The target was an Fe-S metabolism associated domain-containing protein from bacteria; the sequence used may be one domain of it.

Target sequence: MSKIEKWRDEFSFLEGNDRLMYIIDLAKNKTSLPVELRTEDRLVKGCMSQIWIDVGLVEDIVRVYYDSDAMITKGITSVICDCFSDISLSEALAITRDDLNQLGIKELLTAQRRNGLSSLIGNIQTRLQRL

The binder was a nanobody, a single antibody domain that reaches its target mainly through three loops, CDR1, CDR2 and CDR3.

Starting binder sequence: QVQLQESGGGLVQPGGSLRLSCAASGDFSDDFGMGWYRQAPGHQRELVAVKLTLENELYTESVKGRFTISRDNARKMVYLQMNSLKPEDTAVYYCNAKARRRGSRPGDYETYWGQGTQVTVSS

This is the structural model for those sequences.
């Protein structure tokens, strides 16, 4: 909740293509998953770009690891993953798709990228449920 | 009521420098964003630089490396240092703020604009 609100507020300072420009800028110098861990079992299915996800716990705190092969996809992924990160498992499990819609990212995307965003969120939620 | 007042515009030769200032006043929360937009005749208003709440900055590509935004939160000031000015930087520059009024709902930000200050880059 607090991270989703922080990102919502951050993006609310920007409109339209300025949000996309910022999302691409966010992808620069971001990495959380080593290249050797870009494995098939981490690959998010149903995305046109390649997205790798892993989820774990450190002292009951969720950590989400990611990478992607496209700048806009990597920027979006970094924001979504941050929303689930550094909070308790119970807090992460409580995040809904409606909560994430508050970010104002979905309406900026093509239909194919909206499908990919849905697949990404679902993948993270499934992995959280297995913890 | 948030009020924004710009200063520092003017006429400058190509390659020159100007520093724009914007003072925000009024009753609003500490959590706000401020920045600069510009509009040339016949064009839509475009983002130049924004200082966001998470210490992040965003610049339009054409000004990267030449313009620097800074903010003094205690004085509620935002500045735009413009170096290596080009004729295509000629525009009215508007200070912009997005702020929540005291007592409004979380997430209810309002957008505020200054009156604008003219920057003209011409030999």
């Amino acid at each position: 909740m607090s991270k989703i609100e922080k990102w919502r507020d951050e993006f609310s300072f920007l409109e339209g293509n300025d949000r996309l420009m910022y999302i691409i800028d966010l992808a620069k110098n971001k990495t959380s998953l080593p290249v050797e861990l870009r494995t098939e079992d981490r690959l998010v299915k149903g995305c046109m770009s390649q997205i790798w996800i892993d989820v774990g716990l450190v002292e009951d705190i969720v950590r989400v690891y990611y990478d992607s092969d496209a700048m806009i996809t990597k920027g979006i992924t970094s924001v979504i993953c941050d929303c689930f990160s550094d909070i308790s498992l119970s807090e992460a499990l409580a995040i809904t798709r409606d909560d994430l819609n508050q970010l104002g990212i979905k309406e900026l995307l093509t239909a194919q990228r909206r499908n990919g965003l849905s697949s990404l969120i679902g993948n993270i939620q499934t992995r959280l449920q297995r913890l | 009521q948030v009020q924004l007042q710009e200063s520092g515009g003017g006429l400058v030769q190509p390659g020159g420098s100007l520093r724009l200032s914007c003072a925000a006043s009024g009753d609003f929360s500490d959590d706000f964003g401020m920045g600069w937009y510009r509009q040339a005749p016949g064009h839509q208003r475009e983002l130049v630089a924004v200082k966001l709440t998470l210490e992040n900055e965003l610049y339009t590509e054409s000004v990267k490396g030449r313009f620097t935004i800074s903010r003094d939160n205690a004085r509620k000031m935002v500045y735009l240092q413009m170096n290596s000015l080009k004729p295509e930087d000629t525009a009215v520059y508007y200070c912009n703020a997005k702020a929540r009024r005291r007592g409004s709902r979380p997430g209810d930000y309002e957008t505020y604009w200054g009156q604008g200050t003219q920057v003209t880059v011409s030999s």

Residues in both chains were numbered sequentially from the first one shown. Structures and outcomes alike were computed, not measured: each verdict of stronger or weaker binding derives from interface scores on predicted structures. Whether any of these designs binds in reality is unknown.

The site on the target was mostly helical. Its helices contributed K6, W7, D9, E10, F13, D18, M21, Y22 and D25, and nearby loops added L14, E15 and K28. It therefore combined a greasy strip (F13, L14, M21, Y22) with many acidic residues and a few basic ones. In the starting model, the binder's CDR2 covered much of this strip: L52 lay against E10, F13 and Y22, and L58 against L14, M21, Y22 and D25. T53 and N56 hydrogen-bonded to E10. From CDR3, K98 formed a salt bridge with the target's E15 and Y109 a hydrogen bond with D9. The binder's D31, in CDR1, sat close to D9, an unfavorable pairing of like charges.

Every step below was applied to the best design so far and compared with it.

### Step 1: N56→F and K98→Q

The first step paired N56→F in CDR2 with K98→Q in CDR3. For binding to the target, the pair was predicted to be strongly detrimental, and the starting design was kept. N56 had hydrogen-bonded to the target's E10 and Y22, while K98 had paired with E15 and rested on S12 and F13. The new complex was modelled too uncertainly for its contacts to be read. Phenylalanine cannot replace asparagine's side-chain hydrogen bonds, and glutamine has no charge to offer E15, so either loss may have contributed.

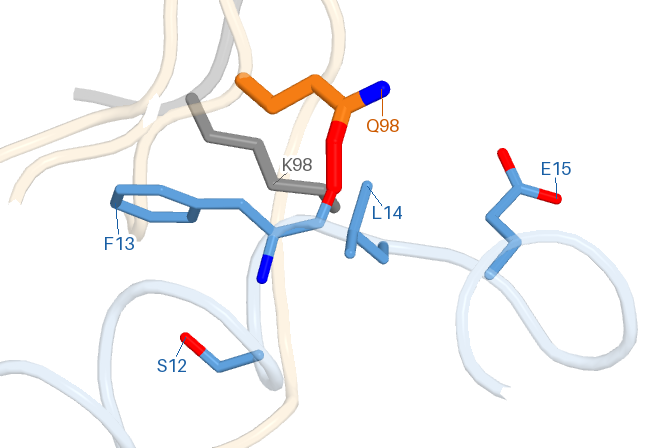
Close-up of K98→Q, old side chain gray and new one orange, with the target's S12, F13, L14 and E15 in blue. Here and below, any dashes link polar atoms that lie close in one sampled model; some don't hold up in repeat predictions, and the text doesn't count them.

### Step 2: G33→A and Y109→F

This step joined G33→A in CDR1 to Y109→F in CDR3. Under the two replacements, the interface with the target was predicted to become stronger, and both were carried forward. G33 had only grazed the target's F13, whereas A33 rested firmly against it. Y109 had hydrogen-bonded to D9 and lain against D9 and F13; F109 gave up that bond and settled on S12. The extra nonpolar surface of alanine probably suited F13, although the pair was never separated.

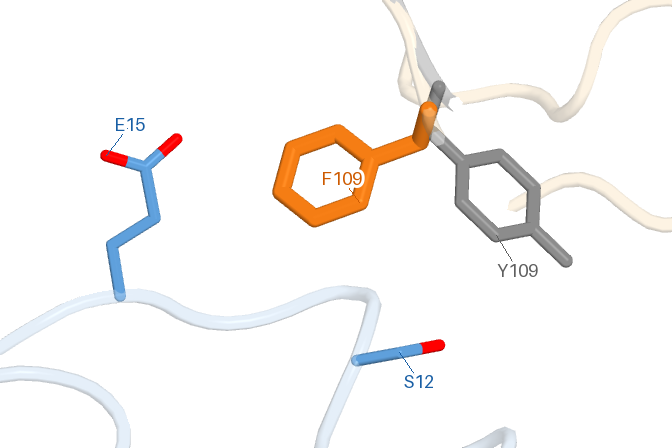
Close-up of Y109→F, with the earlier binder laid onto the new pose and the target's S12 and E15 drawn.

### Step 3: F32→Q and A33→F

Two neighbors in CDR1 were changed together, F32→Q and A33→F. Honestly, the double mutant looked like a large step backward in the predictions, and the best design so far stayed in place. Beforehand, F32 had made slight contact with the target's F13, and A33 had rested on it. No trustworthy placement emerged for the new side chains. Phenylalanine is far bulkier than alanine, so crowding at position 33 is a reasonable suspicion, but the change at 32 cannot be excluded.

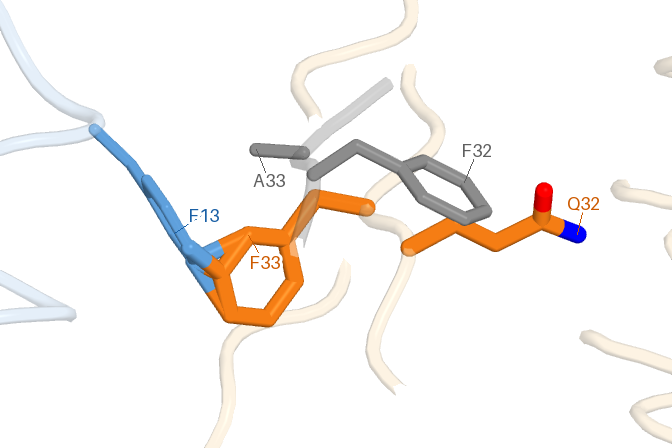
Close-up of A33→F and F32→Q beside the target's F13.

### Step 4: F32→I and Y59→D

Here F32→I in CDR1 was combined with Y59→D at the end of CDR2. Binding after the two replacements was predicted to be much weaker, so neither was kept. F32 had brushed the target's F13 and Y59 had brushed M21; I32 and D59 held no lasting contact with the target. Aspartate brings a negative charge to a region that already contains the target's D25, which may have been unwelcome. The contacts lost were small, however, and do not by themselves explain so large a drop.

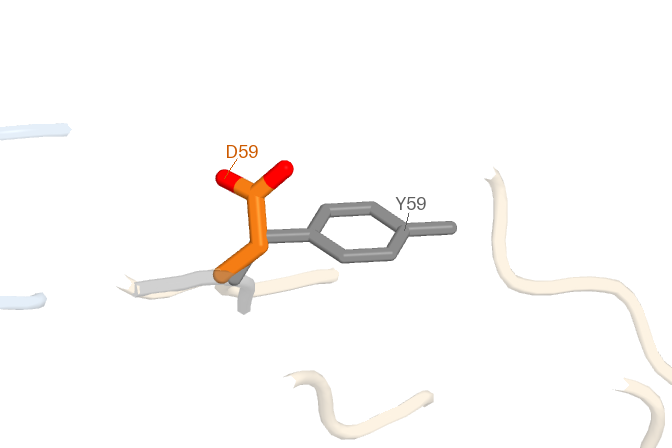
Close-up of Y59→D, with no target residue close enough to be drawn.

### Step 5: L52→M and L58→I

Both replacements fell in CDR2 and exchanged one nonpolar side chain for another: L52→M and L58→I. For binding to the target, they were predicted to be detrimental, and the best design so far was retained. M52 kept L52's contacts with the target's F13, L14 and Y22 and added E10. I58 kept L14, M21 and Y22 but lost D25. Elsewhere, L54 gained contact with W7, while N56 lost its hydrogen bond to E10. That lost polar contact may have outweighed the added packing.

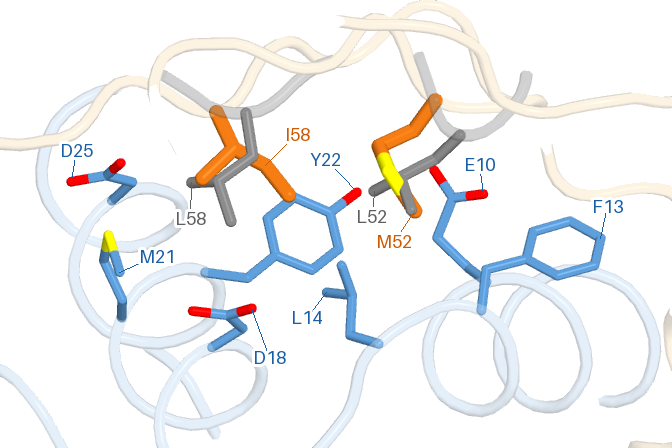
Close-up of L58→I and L52→M among the target's E10, F13, L14, D18, M21, Y22 and D25.

### Step 6: F32→V and L58→I

L58→I was tried again, this time beside F32→V in CDR1. Under this pair, the interface was predicted to become weaker, and the best design so far did not change. V32 lost the light touch F32 had made on the target's F13. I58 kept M21 and Y22 but let go of L14 and D25, and N56 again lost its hydrogen bond to E10, despite a new contact between L54 and W7. Isoleucine is as greasy as leucine but differently shaped, so fit rather than polarity may have been the difficulty.

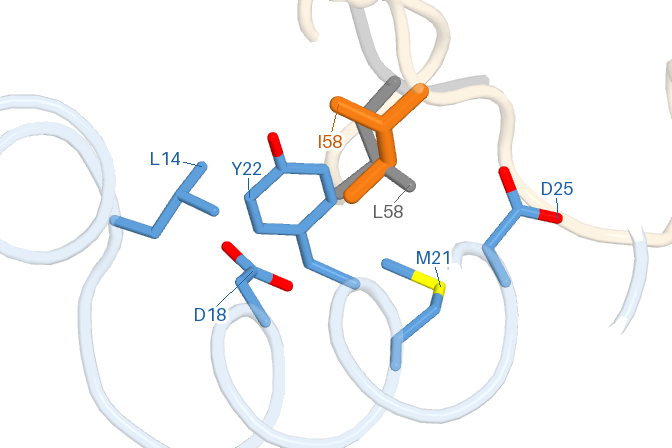
Close-up of L58→I with the target's L14, D18, M21, Y22 and D25.

### Step 7: A33→L and L52→F

This step enlarged two nonpolar side chains, A33→L in CDR1 and L52→F in CDR2. Honestly, the double mutant looked like a step backward by prediction, and it was set aside. L33 still rested on the target's F13, as A33 had. F52 kept L14 and Y22 and gained E10 but lost F13, which V50 took up instead. N56 once more lost its hydrogen bond to E10. The added bulk may have shifted the loops at the expense of that bond, though the pair does not show which residue was responsible.

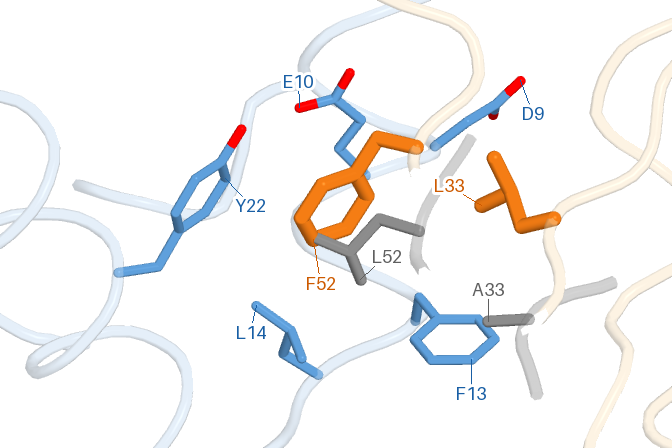
Close-up of L52→F and A33→L with the target's D9, E10, F13, L14 and Y22.

### Step 8: D31→F and L58→W

D31→F in CDR1 was joined to L58→W in CDR2. Binding after this step was predicted to be much weaker, and the best design so far was left as it was. D31 had only grazed the target's F13, whereas L58 had been in broad contact with L14, M21, Y22 and D25. The model of the variant was too unsure to show what replaced those contacts. Tryptophan is much larger than leucine and may not have fitted the same space, but D31→F was changed at the same time.

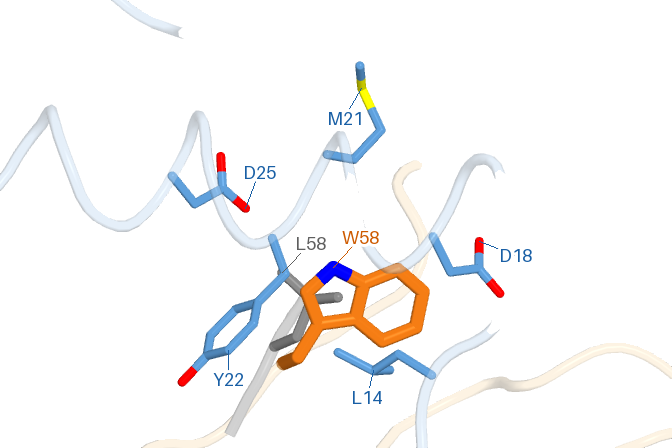
Close-up of L58→W near the target's L14, D18, M21, Y22 and D25.

### Step 9: T53→S and E57→T

Two CDR2 residues were replaced, T53→S and E57→T. For binding to the target, the pair was predicted to be beneficial, and it became part of the best design so far. T53 had rested against the target's E10; S53 hydrogen-bonded to it. E57 had lightly touched Y22, and T57 lightly touched D25 instead. Serine is smaller than threonine but keeps the hydroxyl, which may have let it approach E10 more favorably. Removing a negative charge at 57, near an acidic target, could also have helped.

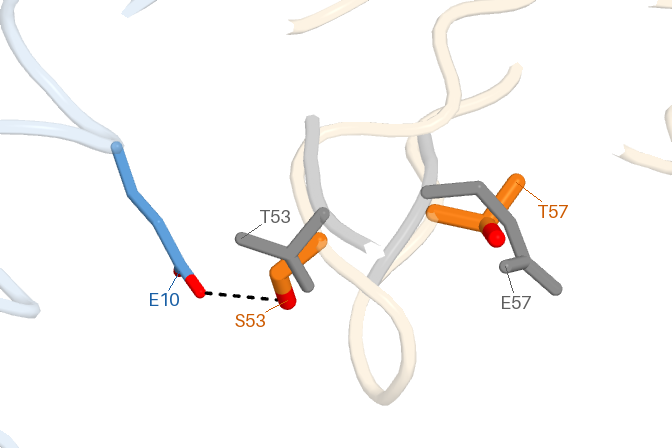
Close-up of T53→S and E57→T beside the target's E10.

### Step 10: F32→P and G107→V

F32→P in CDR1 was tested with G107→V in CDR3. Under these replacements, the interface was predicted to become neither stronger nor weaker, so the best design so far was not replaced. F32 had skimmed the target's F13 and G107 had skimmed D9; neither new residue held a steady contact. K98 exchanged its salt bridge with E15 for a hydrogen bond to the backbone of F13, and D31 no longer sat near the like-charged D9. These gains and losses may simply have balanced.

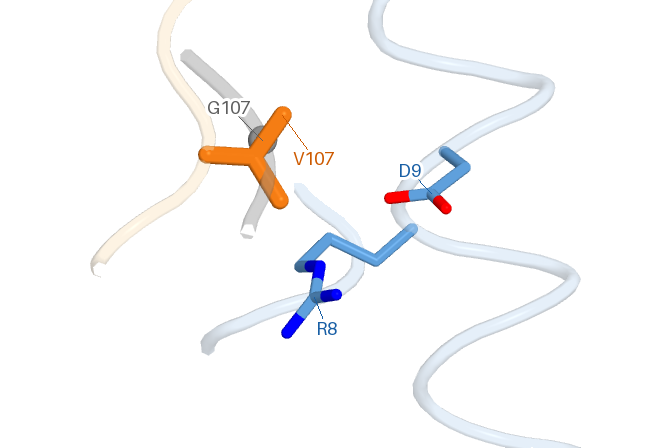
Close-up of G107→V with the target's R8 and D9.

### Step 11: L58→P and K98→N

This step placed L58→P in CDR2 alongside K98→N in CDR3. Honestly, the double mutant looked like a large step backward in the modelling, and it was not adopted. L58 had covered the target's L14, M21, Y22 and D25, while K98 had rested on F13 and paired with E15. The variant's own contacts could not be assigned with confidence. Asparagine lacks the positive charge needed to pair with E15, and proline is smaller and more rigid than leucine; the two effects cannot be told apart.

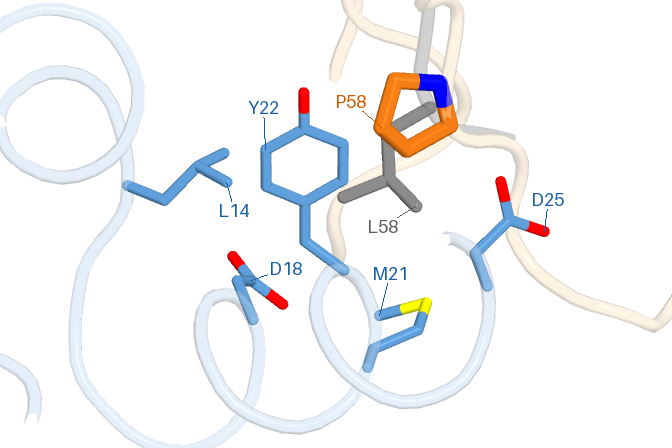
Close-up of L58→P, the variant laid onto the earlier design's pose, with the target's L14, D18, M21, Y22 and D25.

### Step 12: L58→M and G107→N

L58→M in CDR2 was paired with G107→N in CDR3. Binding after the two replacements was predicted to be much weaker, and the best design so far was kept. M58 held on to the target's M21 and Y22 but lost L14 and D25. N107 lightly touched R8 where G107 had touched D9. N56 also lost its hydrogen bond to Y22, and K98 its salt bridge with E15. Methionine is nonpolar like leucine but more flexible, which may have made its packing less secure.

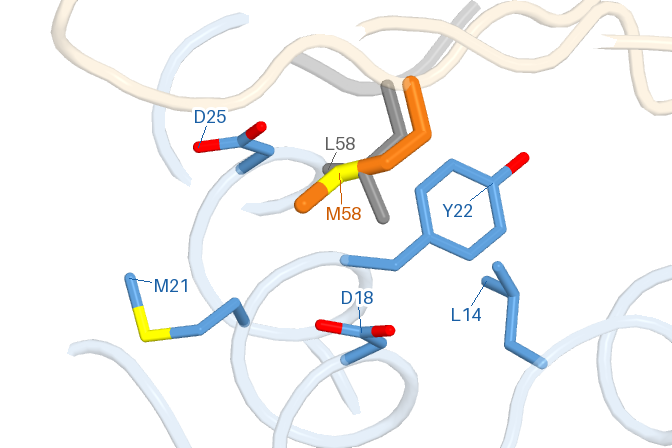
Close-up of L58→M with the target's L14, D18, M21, Y22 and D25.

### Step 13: F32→K and L54→E

Two nonpolar residues gave way to charged ones, F32→K in CDR1 and L54→E in CDR2. For binding to the target, the pair was predicted to be beneficial, and both replacements were carried forward. Neither new side chain made a steady contact of its own. Around them, the binder's E55 formed a salt bridge with K6, D31 moved out of D9's reach, and K98 exchanged its salt bridge with E15 for a hydrogen bond to the backbone of F13. A positive charge at 32 may suit this acidic surface, but the contacts do not settle the matter.

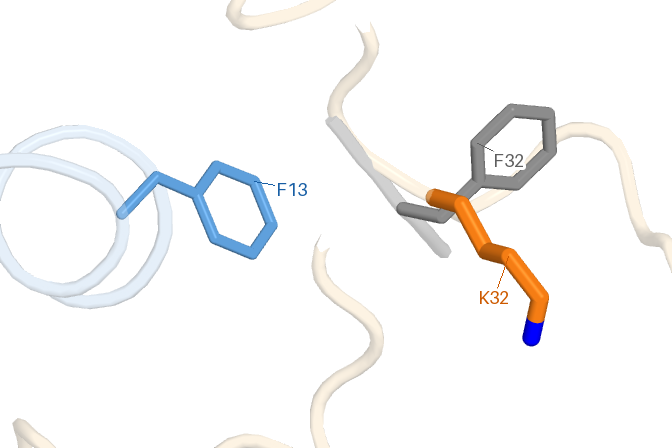
Close-up of F32→K beside the target's F13.

### Step 14: N56→R and K98→F

N56→R in CDR2 was combined with K98→F in CDR3. Under this pair, the interface was predicted to become weaker, and the best design so far held its place. R56 formed a salt bridge with the target's E10 and lay against W7, but it gave up N56's hydrogen bonds to E10 and Y22 and came close to the like-charged K6. F98 rested on S12 and F13 without K98's hydrogen bond, and F109 lost its contacts with those same two residues. Repulsion from K6 may have offset the new salt bridge.

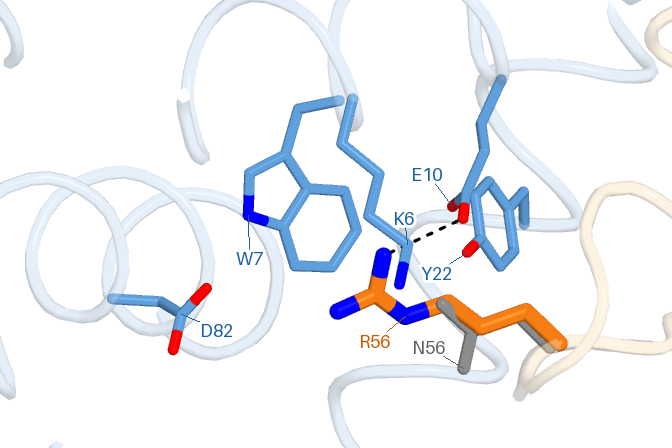
Close-up of N56→R with the target's K6, W7, E10, Y22 and D82.

### Step 15: S53→A and Y59→H

Both replacements lay in CDR2, S53→A and Y59→H. Honestly, the double mutant looked like a large step backward on prediction, and S53 and Y59 were retained. S53 had hydrogen-bonded to the target's E10, whereas A53 only grazed E10 and F13. H59 lost Y59's slight contact with M21. Two salt bridges also disappeared, E55 with K6 and E61 with K28. Alanine has no hydroxyl with which to replace serine's bond, a likely part of the loss, though Y59→H may have added to it.

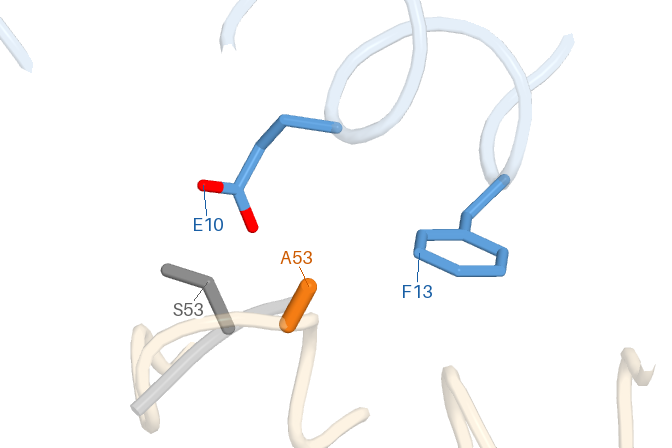
Close-up of S53→A with the target's E10 and F13.

### Step 16: K98→G and S104→A

Two CDR3 residues were changed, K98→G and S104→A. Binding after the step was predicted to be about the same, and the best design so far was not altered. K98 had rested on the target's F13 and hydrogen-bonded to its backbone; G98 merely grazed that residue. Position 104 had no steady contact with the target before or after. V50 and N96 both moved onto F13, and this new packing may have made up for the lost lysine.

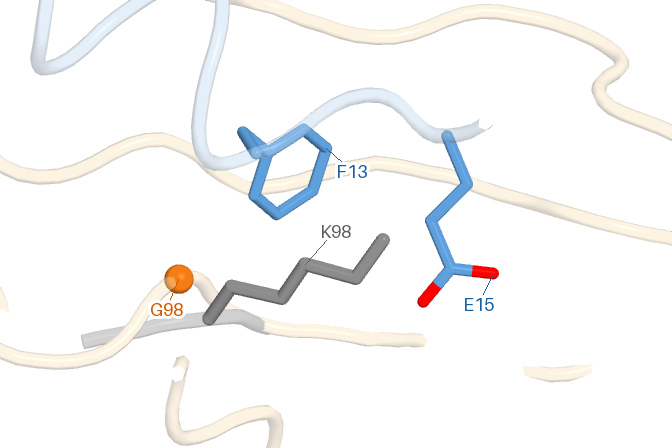
Close-up of K98→G with the target's F13 and E15.

### Step 17: D30→S and D31→I

Adjacent acidic residues in CDR1 were replaced, D30→S and D31→I. For binding to the target, the pair was predicted to be beneficial, and it was carried forward. The contacts alone did not predict this: D31 lost a slight touch on the target's F13, D30 had no steady contact to lose, and the E55 salt bridge with K6 and K98's hydrogen bond to F13's backbone both vanished. A likely reason is charge, since the change removed two negative charges from a loop facing an acidic surface.

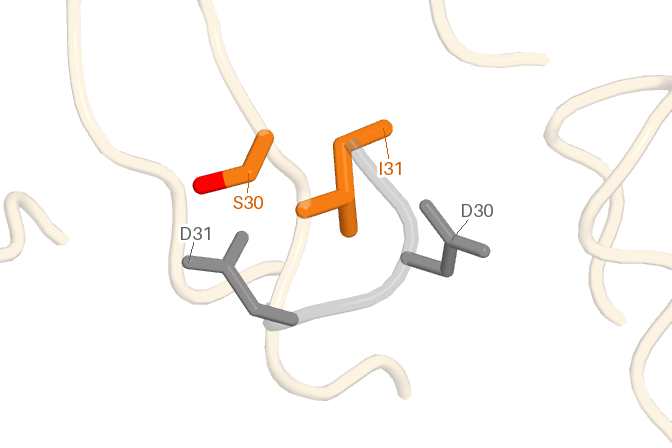
Close-up of D31→I and D30→S, the old binder laid onto the new pose, with no target residue close enough to be drawn.

### Step 18: S104→G and D108→Q

S104→G and D108→Q both fell in CDR3. Under these replacements, the interface was predicted to become neither stronger nor weaker, and S104 and D108 stayed. Neither position made steady contact with the target before or after the change, which fits the flat result.

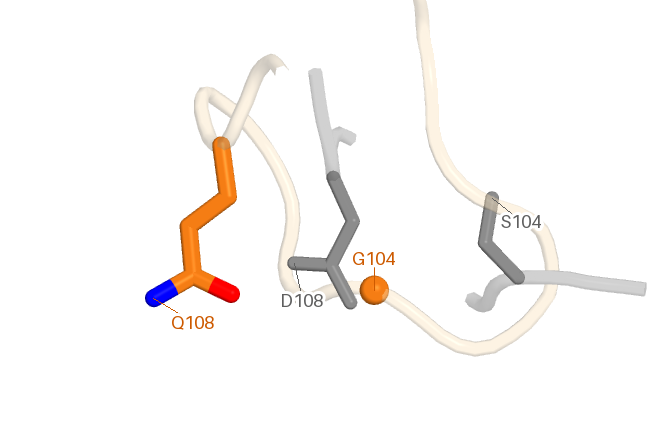
Close-up of S104→G and D108→Q, the old binder laid onto the new pose, with no target residue close enough to be drawn.

### The resulting design

The overall best was therefore the design that emerged from step 17. It was predicted to bind far better than the starting design, through a confidently modelled interface, and differed from it by S30, I31, K32, A33, S53, E54, T57 and F109.

Final binder sequence: QVQLQESGGGLVQPGGSLRLSCAASGDFSSIKAMGWYRQAPGHQRELVAVKLSEENTLYTESVKGRFTISRDNARKMVYLQMNSLKPEDTAVYYCNAKARRRGSRPGDFETYWGQGTQVTVSS

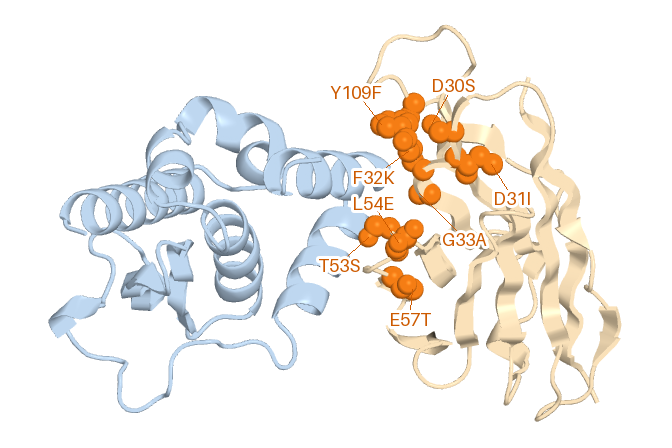
The whole final complex, target pale blue and binder pale orange, with the side chains that differ from the start as orange spheres.

### What this target wants from a binder

The predictions favored a nonpolar CDR2 core against the target's greasy strip. Leucine at 58 was the most consistent preference: isoleucine, methionine, proline and tryptophan all accompanied weaker predicted binding, though always with a second replacement. Leucine at 52 also outlasted methionine and phenylalanine, with the same doubt.

Beside this core, E10 appeared to want small polar partners. Serine at 53 was favored over threonine and alanine, and asparagine at 56 over phenylalanine and arginine, again only in paired tests.

In CDR1, the predictions favored a small nonpolar residue at 33, where alanine rested on F13 and the larger leucine and phenylalanine fared worse. Lysine at 32 came with a gain, proline with no change, and glutamine, isoleucine and valine with losses. Replacing the aspartates at 30 and 31 together was favorable, so negative charge facing D9 seems best avoided.

CDR3 was less clear. F109 arrived with a gain, but alongside A33. K98 made useful-looking contacts, yet glycine there, paired with a change at 104, cost nothing overall; its losing replacements all came with changes at 56 or 58. Positions 104 and 108 appeared tolerant. On these predictions, a new binder would do best to keep the leucines and small polar residues of CDR2, keep position 33 small, and limit acidic residues in CDR1.